# Side-chain substitutions in a minibinder against a clostridial DNA polymerase beta domain

The target is a DNA polymerase beta domain protein region from Clostridia: MTKLFDDLSTYFSQFGEIKAAYLFGSCAVGRNNSMSDIDIAVLLKDGTNNHDKKIELLAGLVELGYDNVDLAILNDMSIVGRYEVIKHNKILYADDDFDVHSYSSLVIRQYLDFKPYLEVQRKYLKERIMNGE

The starting binder has 84 residues: HLEDYEDLYEFAEENPDNEEAMEEAMEILEDRAAEGDAEALEIFERVLNVVQSYASENDDDAQEFLEAAFDFYEEAYRKYEAAQ

Predicted complex (target, then binder):
Amino acid sequence: MTKLFDDLSTYFSQFGEIKAAYLFGSCAVGRNNSMSDIDIAVLLKDGTNNHDKKIELLAGLVELGYDNVDLAILNDMSIVGRYEVIKHNKILYADDDFDVHSYSSLVIRQYLDFKPYLEVQRKYLKERIMNGE
Amino acid sequence: HLEDYEDLYEFAEENPDNEEAMEEAMEILEDRAAEGDAEALEIFERVLNVVQSYASENDDDAQEFLEAAFDFYEEAYRKYEAAQ
Repeated sequence: MTKLFDDLSTYFSQFGEIKAAYLFGSCAVGRNNSMSDIDIAVLLKDGTNNHDKKIELLAGLVELGYDNVDLAILNDMSIVGRYEVIKHNKILYADDDFDVHSYSSLVIRQYLDFKPYLEVQRKYLKERIMNGE
Repeated sequence: HLEDYEDLYEFAEENPDNEEAMEEAMEILEDRAAEGDAEALEIFERVLNVVQSYASENDDDAQEFLEAAFDFYEEAYRKYEAAQ
């Protein structure tokens, strides 16, 4: 885990397009095993081609020997997904100009503003299922 | 004094494994958020970061407290919104 963290931290530090890279999922809470994927979320700077950058990042990770990485682009994730990533706040890399705390605050507040709408939506869906829709 | 926001954050940062101390800090911050103080929410979020970091490197009890801390923050956030 320490070696993995150091390798990934160094790797992501080489890319100027990255605001931050987070470890999340089972690896972030120490519940991974040898068969677990490594869940990583990357926040990219504005103007980056997210799809091309994701492919480039994954290819480099494979070259480092990490072919079990599940890489997500945080910029493209739902607010629920972003909340789950920042909840454990396990940061592999952050650009010197990136304010980690301000970003966390933004995501938490956005999630909390959205959460009541999710609960209404879930209630409506549950009613449709019970009514045979 | 203990109501100074920087002192509250420093207290939490120095005592990340002390759930009672964290709850006391959060209670003060919640009361201030309920009075409409936006800085209280900012400091609360930094206290959450302390809890997050501790829980990510520790056992199931720390994870349970992290869940409670997020519930405490949500309540503070709702009280802040109500004061606007």

The target site is largely helical, running from Tyr83 to Lys87 and from Val100 to Pro116, with Val29 and loop residues Arg31, His88, Asn89 and Lys90 alongside. The binder meets it with helices 3 and 4. All structures and binding outcomes here are computational predictions, computed rather than measured. Every substitution is in the binder, and each mutant is built on and compared with the reference, the best design so far.

## E45W/F70L

Binder Glu45, on helix 3, hydrogen-bonds to target Ser105 and forms a salt bridge with Arg109. Binder Phe70, on helix 4, rests against target Tyr83, Lys87 and Ile108. The mutant is far less likely to bind, by the model, and has no reliable placement. Losing the charge pair or shrinking the hydrophobic contact could each be responsible.

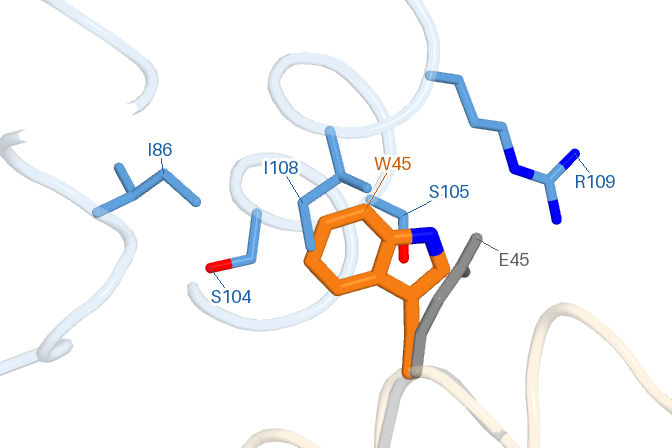
E45W overlaid on the reference pose near target Ser105, Ile108 and Arg109, with the old side chain gray, the new one orange and target residues blue. Dashes in these pictures mark polar contacts in a single prediction; a bond that most other predictions lack is treated as absent in the text.

## E45D

This substitution shortens the binder's partner for target Ser105 and Arg109 by one methylene. The modelled interface deteriorates sharply, leaving no dependable pose. Since the charge is unchanged, the reach of glutamate probably matters.

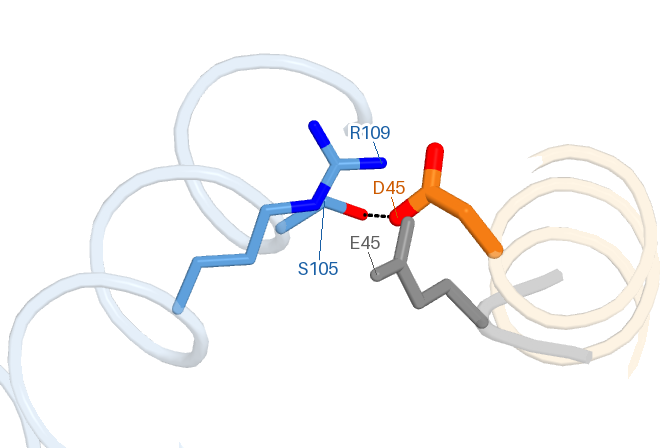
E45D beside target Ser105 and Arg109.

## L41Q/D60E

Binder Leu41 grazes target Arg109, while binder Asp60 pairs with target Arg31. By the model, binding becomes much less likely, and the pose is uncertain. Either the added polarity at 41 or the longer acid at 60 may be at fault.

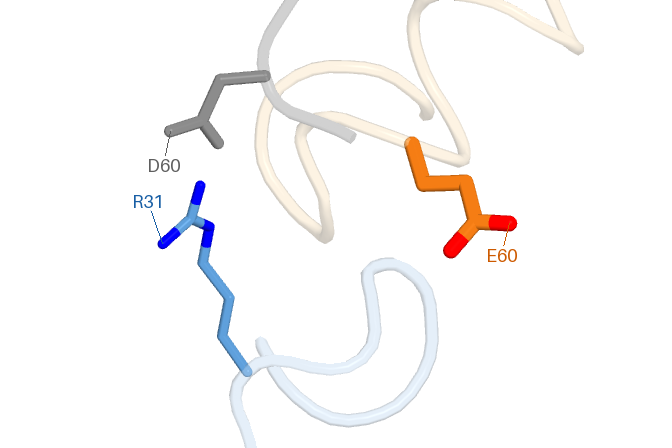
D60E overlaid on the reference pose near target Arg31.

## E45S/Y77A

Alongside the change at Glu45, this mutant replaces binder Tyr77, which lies against target Arg109 and Leu112 and hydrogen-bonds to Asp113. The modelled interface deteriorates severely, with no credible docking. Both replacements are small, plausibly leaving target Arg109 short of partners.

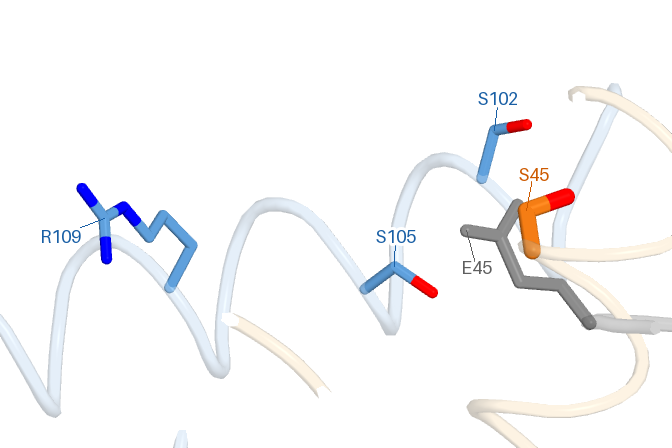
E45S near target Ser102, Ser105 and Arg109.

## M22L/Q52N

Binder Met22, on helix 2, has no stable target contact, whereas binder Gln52 hydrogen-bonds to the backbone of target Ile86 and Lys87. The model finds this mutant far less likely to bind and cannot place it confidently. The shorter amide may miss that backbone, although an effect of Leu22 on the fold cannot be excluded.

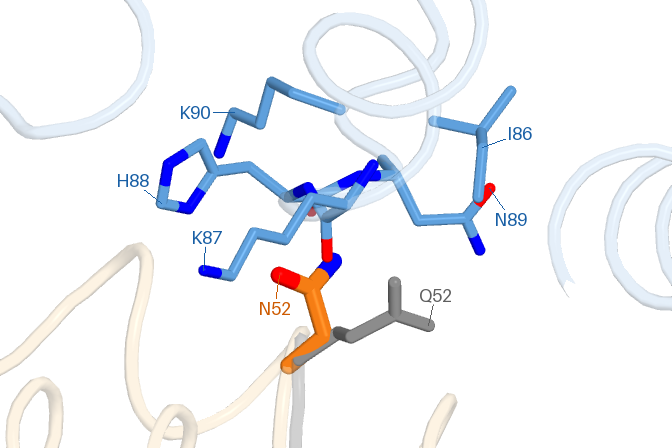
Q52N overlaid on the reference pose beside target Ile86 through Lys90.

## E42D/E45L

Binder Glu42 only brushes target Arg109, the salt-bridge partner of binder Glu45. A large deterioration of the modelled interface follows, and no pose is well defined. Leucine offers neither charge nor a hydrogen-bonding side chain, which fits the other results at 45, though its effect is not isolated.

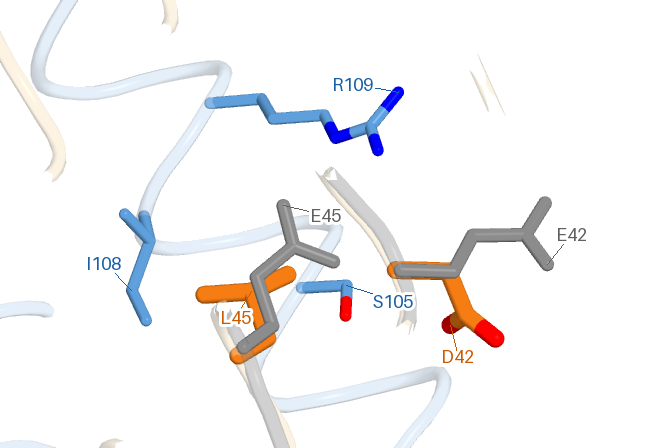
E45L and E42D overlaid on the reference pose near target Ser105, Ile108 and Arg109.

## N49L/S56A/E67D/R78Y

Binder Asn49 hydrogen-bonds to target His101, and binder Ser56 lightly touches target Ala28, Val29 and Lys90. On helix 4, Glu67 pairs with target Lys87, and Arg78 hydrogen-bonds to the backbone of target Leu112. The modelled interface improves, and this mutant becomes the reference.

Leu49 packs against target His101, which now hydrogen-bonds to binder Ser53. Ala56 touches target Asn89 and makes a backbone hydrogen bond to Lys90, while Asp67 keeps the salt bridge. Tyr78 retains the backbone bond and also covers target Pro116, though binder Tyr77 loses its packing on target Arg109. Added nonpolar contact may explain the gain, but no single substitution can be credited.

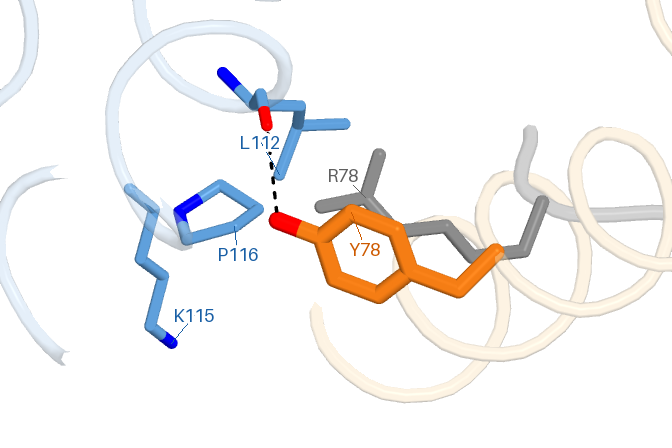
R78Y beside target Leu112, Lys115 and Pro116.

## Q63S

Binder Gln63, on helix 4, makes only glancing contact with target His88 and Lys90. The mutant is far more likely to bind, by the model, and is adopted as the reference.

Ser63 has no persistent target contact. Elsewhere, binder Leu41, Arg46 and Leu49 gain packing on target Arg109, His101 and Val100, respectively, while the Ser53 bond to target His101 and the Ala56 contact with target Asn89 disappear. A smaller side chain may let the helices settle differently, but local contacts do not explain so large a gain.

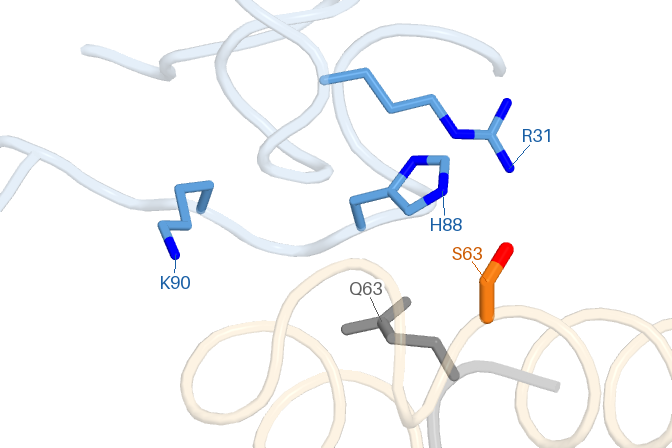
Q63S near target Arg31, His88 and Lys90.

## E42I/Y78W

Binder Glu42 skims target His101 and Arg109, and binder Tyr78 covers target Leu112 and Pro116. The modelled interface deteriorates greatly, and placement is unreliable. Tryptophan lacks the hydroxyl that may bond to the target backbone, while isoleucine removes an acid near an arginine; either could contribute.

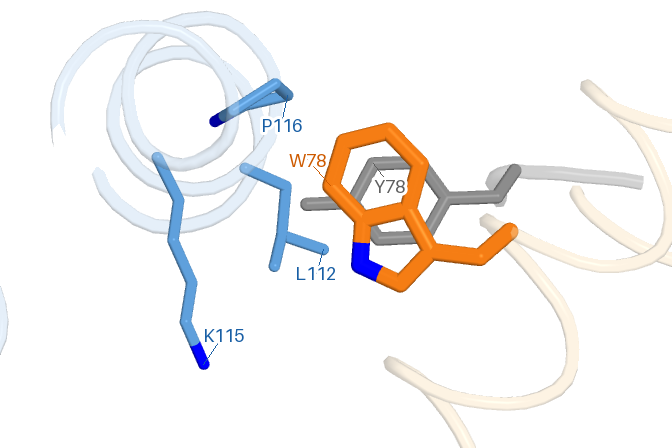
Y78W beside target Leu112, Lys115 and Pro116.

## E42D

Here binder Glu42, at the fringe of target His101 and Arg109, is shortened alone. Binding is less likely, by the model. Asp42 gains a salt bridge with target Arg109, but binder Leu49 leaves target Val100, and binder Gln52 and Ser53 lose hydrogen bonds to target Ser104 and Asn89. The new pair seems to come at the cost of the fit along helix 3.

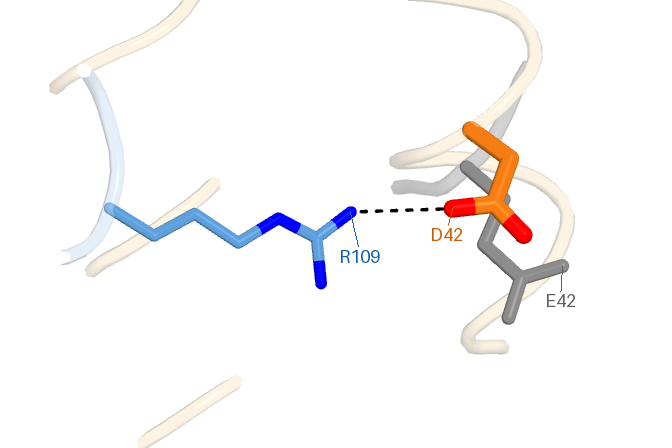
E42D beside target Arg109.

## L49I/Y78H

Binder Leu49 sits against target Val100 and His101, and Tyr78 hydrogen-bonds to the backbone of target Leu112. This mutant is much less likely to bind, by the model, and finds no convincing pose. Beta-branched isoleucine may fit the helix poorly, or histidine may lack tyrosine's reach.

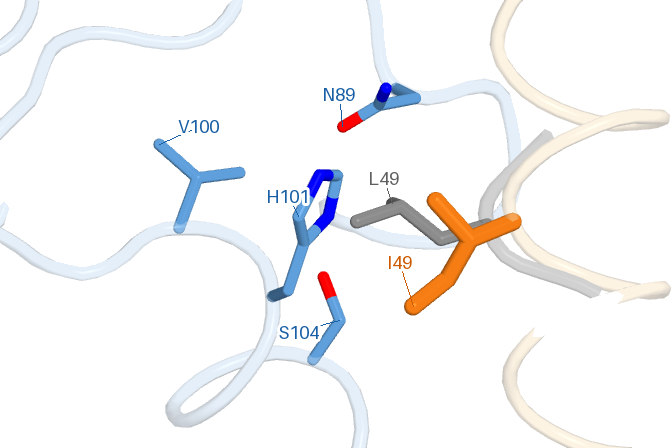
L49I near target Asn89, Val100, His101 and Ser104.

## L41F/E45W

Both original binder residues engage target Arg109, Leu41 through packing and Glu45 through charge. The modelled interface deteriorates drastically, with no trustworthy pose. Large rings may crowd this spot, and the salt bridge is again forfeited.

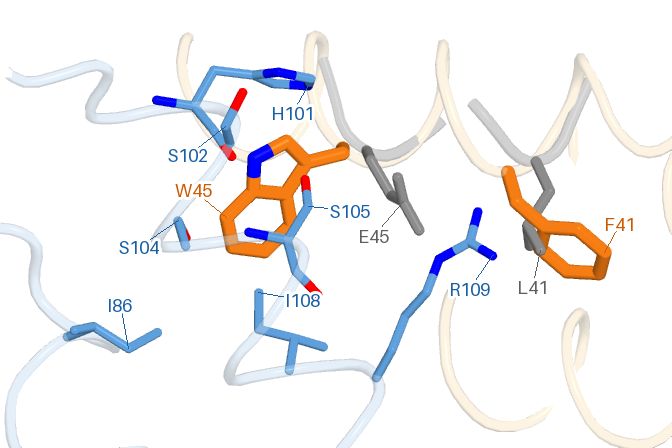
E45W and L41F overlaid on the reference pose near target His101, Ser105, Ile108 and Arg109.

## L48V/A56Y/D60E/Y78L

Binder Leu48 grazes target Ile108, and binder Ala56 nestles against target Lys90. Binder Asp60 engages target Arg31 and the Val29 backbone, while binder Tyr78 covers target Leu112 and Pro116. The model rates binding far less likely and leaves the pose unresolved. Crowding at 56 and loss of the side-chain hydrogen bond at 78 are plausible causes, but the substitutions cannot be separated.

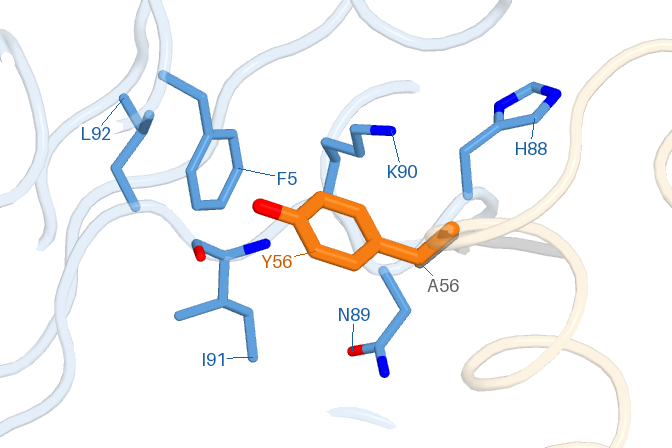
A56Y overlaid on the reference pose near target Phe5 and His88 through Leu92.

## A56N/Y73A

Binder Ala56 makes a backbone hydrogen bond to target Lys90, and binder Tyr73 lies across target Ile108 and Leu112. The modelled interface deteriorates heavily, and the docking is uncertain. Removing the ring probably uncovers a hydrophobic patch, and asparagine may be too large for the close approach at 56.

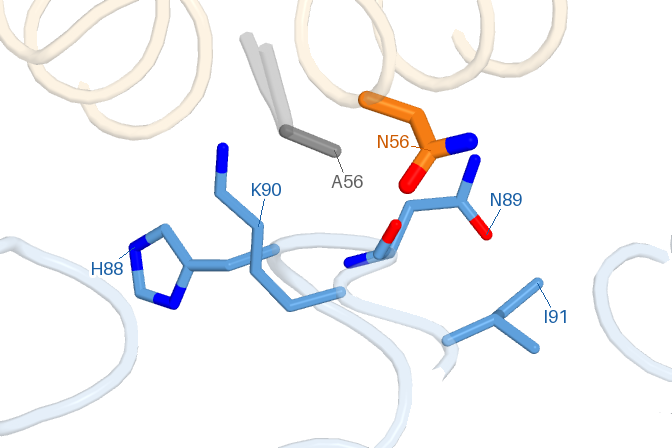
A56N beside target His88 through Ile91.

## D59G/E81K

Binder Asp59, in the loop before helix 4, touches target Val29 and Gly30 and pairs with Lys90. Binder Glu81 sits near the like-charged target Asp113. The modelled interface improves, making this the reference. Lys81 forms a salt bridge with target Asp113, whereas Gly59 gives up its salt bridge and only brushes target Val29. Turning repulsion into attraction is a likely explanation, though glycine may also relax the loop.

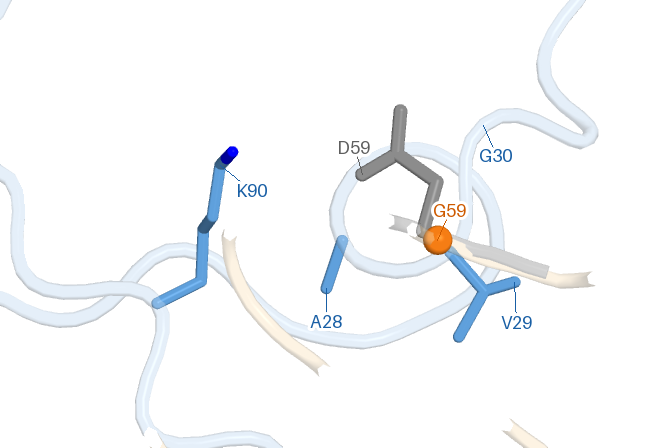
D59G near target Ala28, Val29, Gly30 and Lys90.

## Q52N/E57D

Binder Gln52 hydrogen-bonds to target Ser104 and the backbone of Ile86 and Lys87; binder Glu57 has no lasting target contact. By the model, the mutant is less likely to bind. Asn52 bonds to the target Asn89 backbone instead, Asp57 pairs with target Lys90, and binder Leu49 gains contact with target Ser104. However, binder Ser53, Ala56 and Asp60 lose hydrogen bonds to target Asn89, Lys90 and Val29. As in M22L/Q52N, the shorter amide may be unable to sustain the original network.

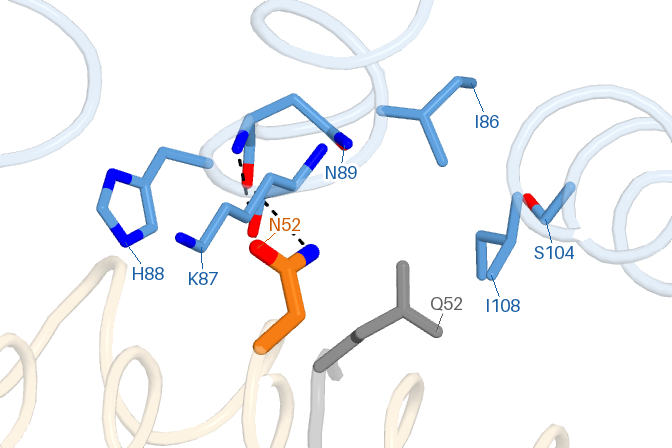
Q52N near target Ile86 through Asn89, Ser104 and Ile108.

## The final design

The best design carries N49L/S56A/D59G/Q63S/E67D/R78Y/E81K. It is far more likely to bind than the starting binder, by the model, and its interface is predicted with confidence.

Final sequence: HLEDYEDLYEFAEENPDNEEAMEEAMEILEDRAAEGDAEALEIFERVLLVVQSYAAENGDDASEFLDAAFDFYEEAYYKYKAAQ

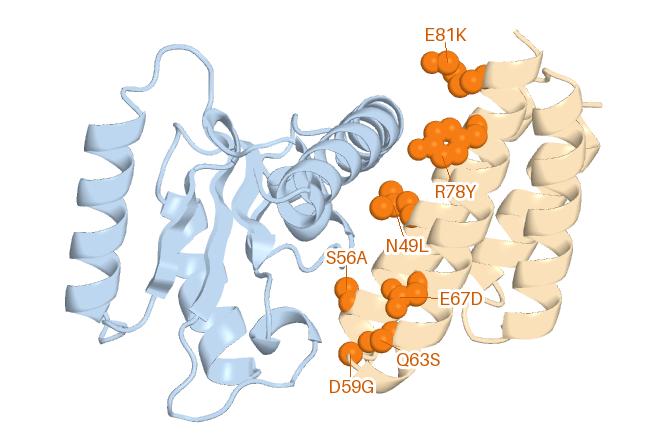
The final complex, with the target pale blue, the binder pale orange and side chains that differ from the start as orange spheres.

## What the predictions favor

On binder helix 3, the predictions favor glutamate at 45 for target Ser105 and Arg109, glutamine at 52 for target Ser104 and the Ile86–Lys87 backbone, leucine at 41 and 49 for packing, and a small residue at 56. On helix 4, they favor aromatic rings at 70, 73, 77 and 78 over the target surface from Tyr83 and Ile108 to Pro116, with tyrosine at 78. Complementary charges complete the interface: binder Asp60, Asp67, Glu74 and Lys81 face target Arg31, Lys87, Lys115 and Asp113, respectively. Serine is preferred to glutamine at 63.

Only the preferences at 42, 45 and 63 rest on single substitutions; the others are inferred from combinations and contacts. The predictions argue against shortening Glu42, Glu45 or Gln52, adding bulk at 56, trimming the aromatic rings, or placing an acid beside target Asp113. An extra salt bridge is not favored when it comes with the loss of existing hydrogen bonds and packing.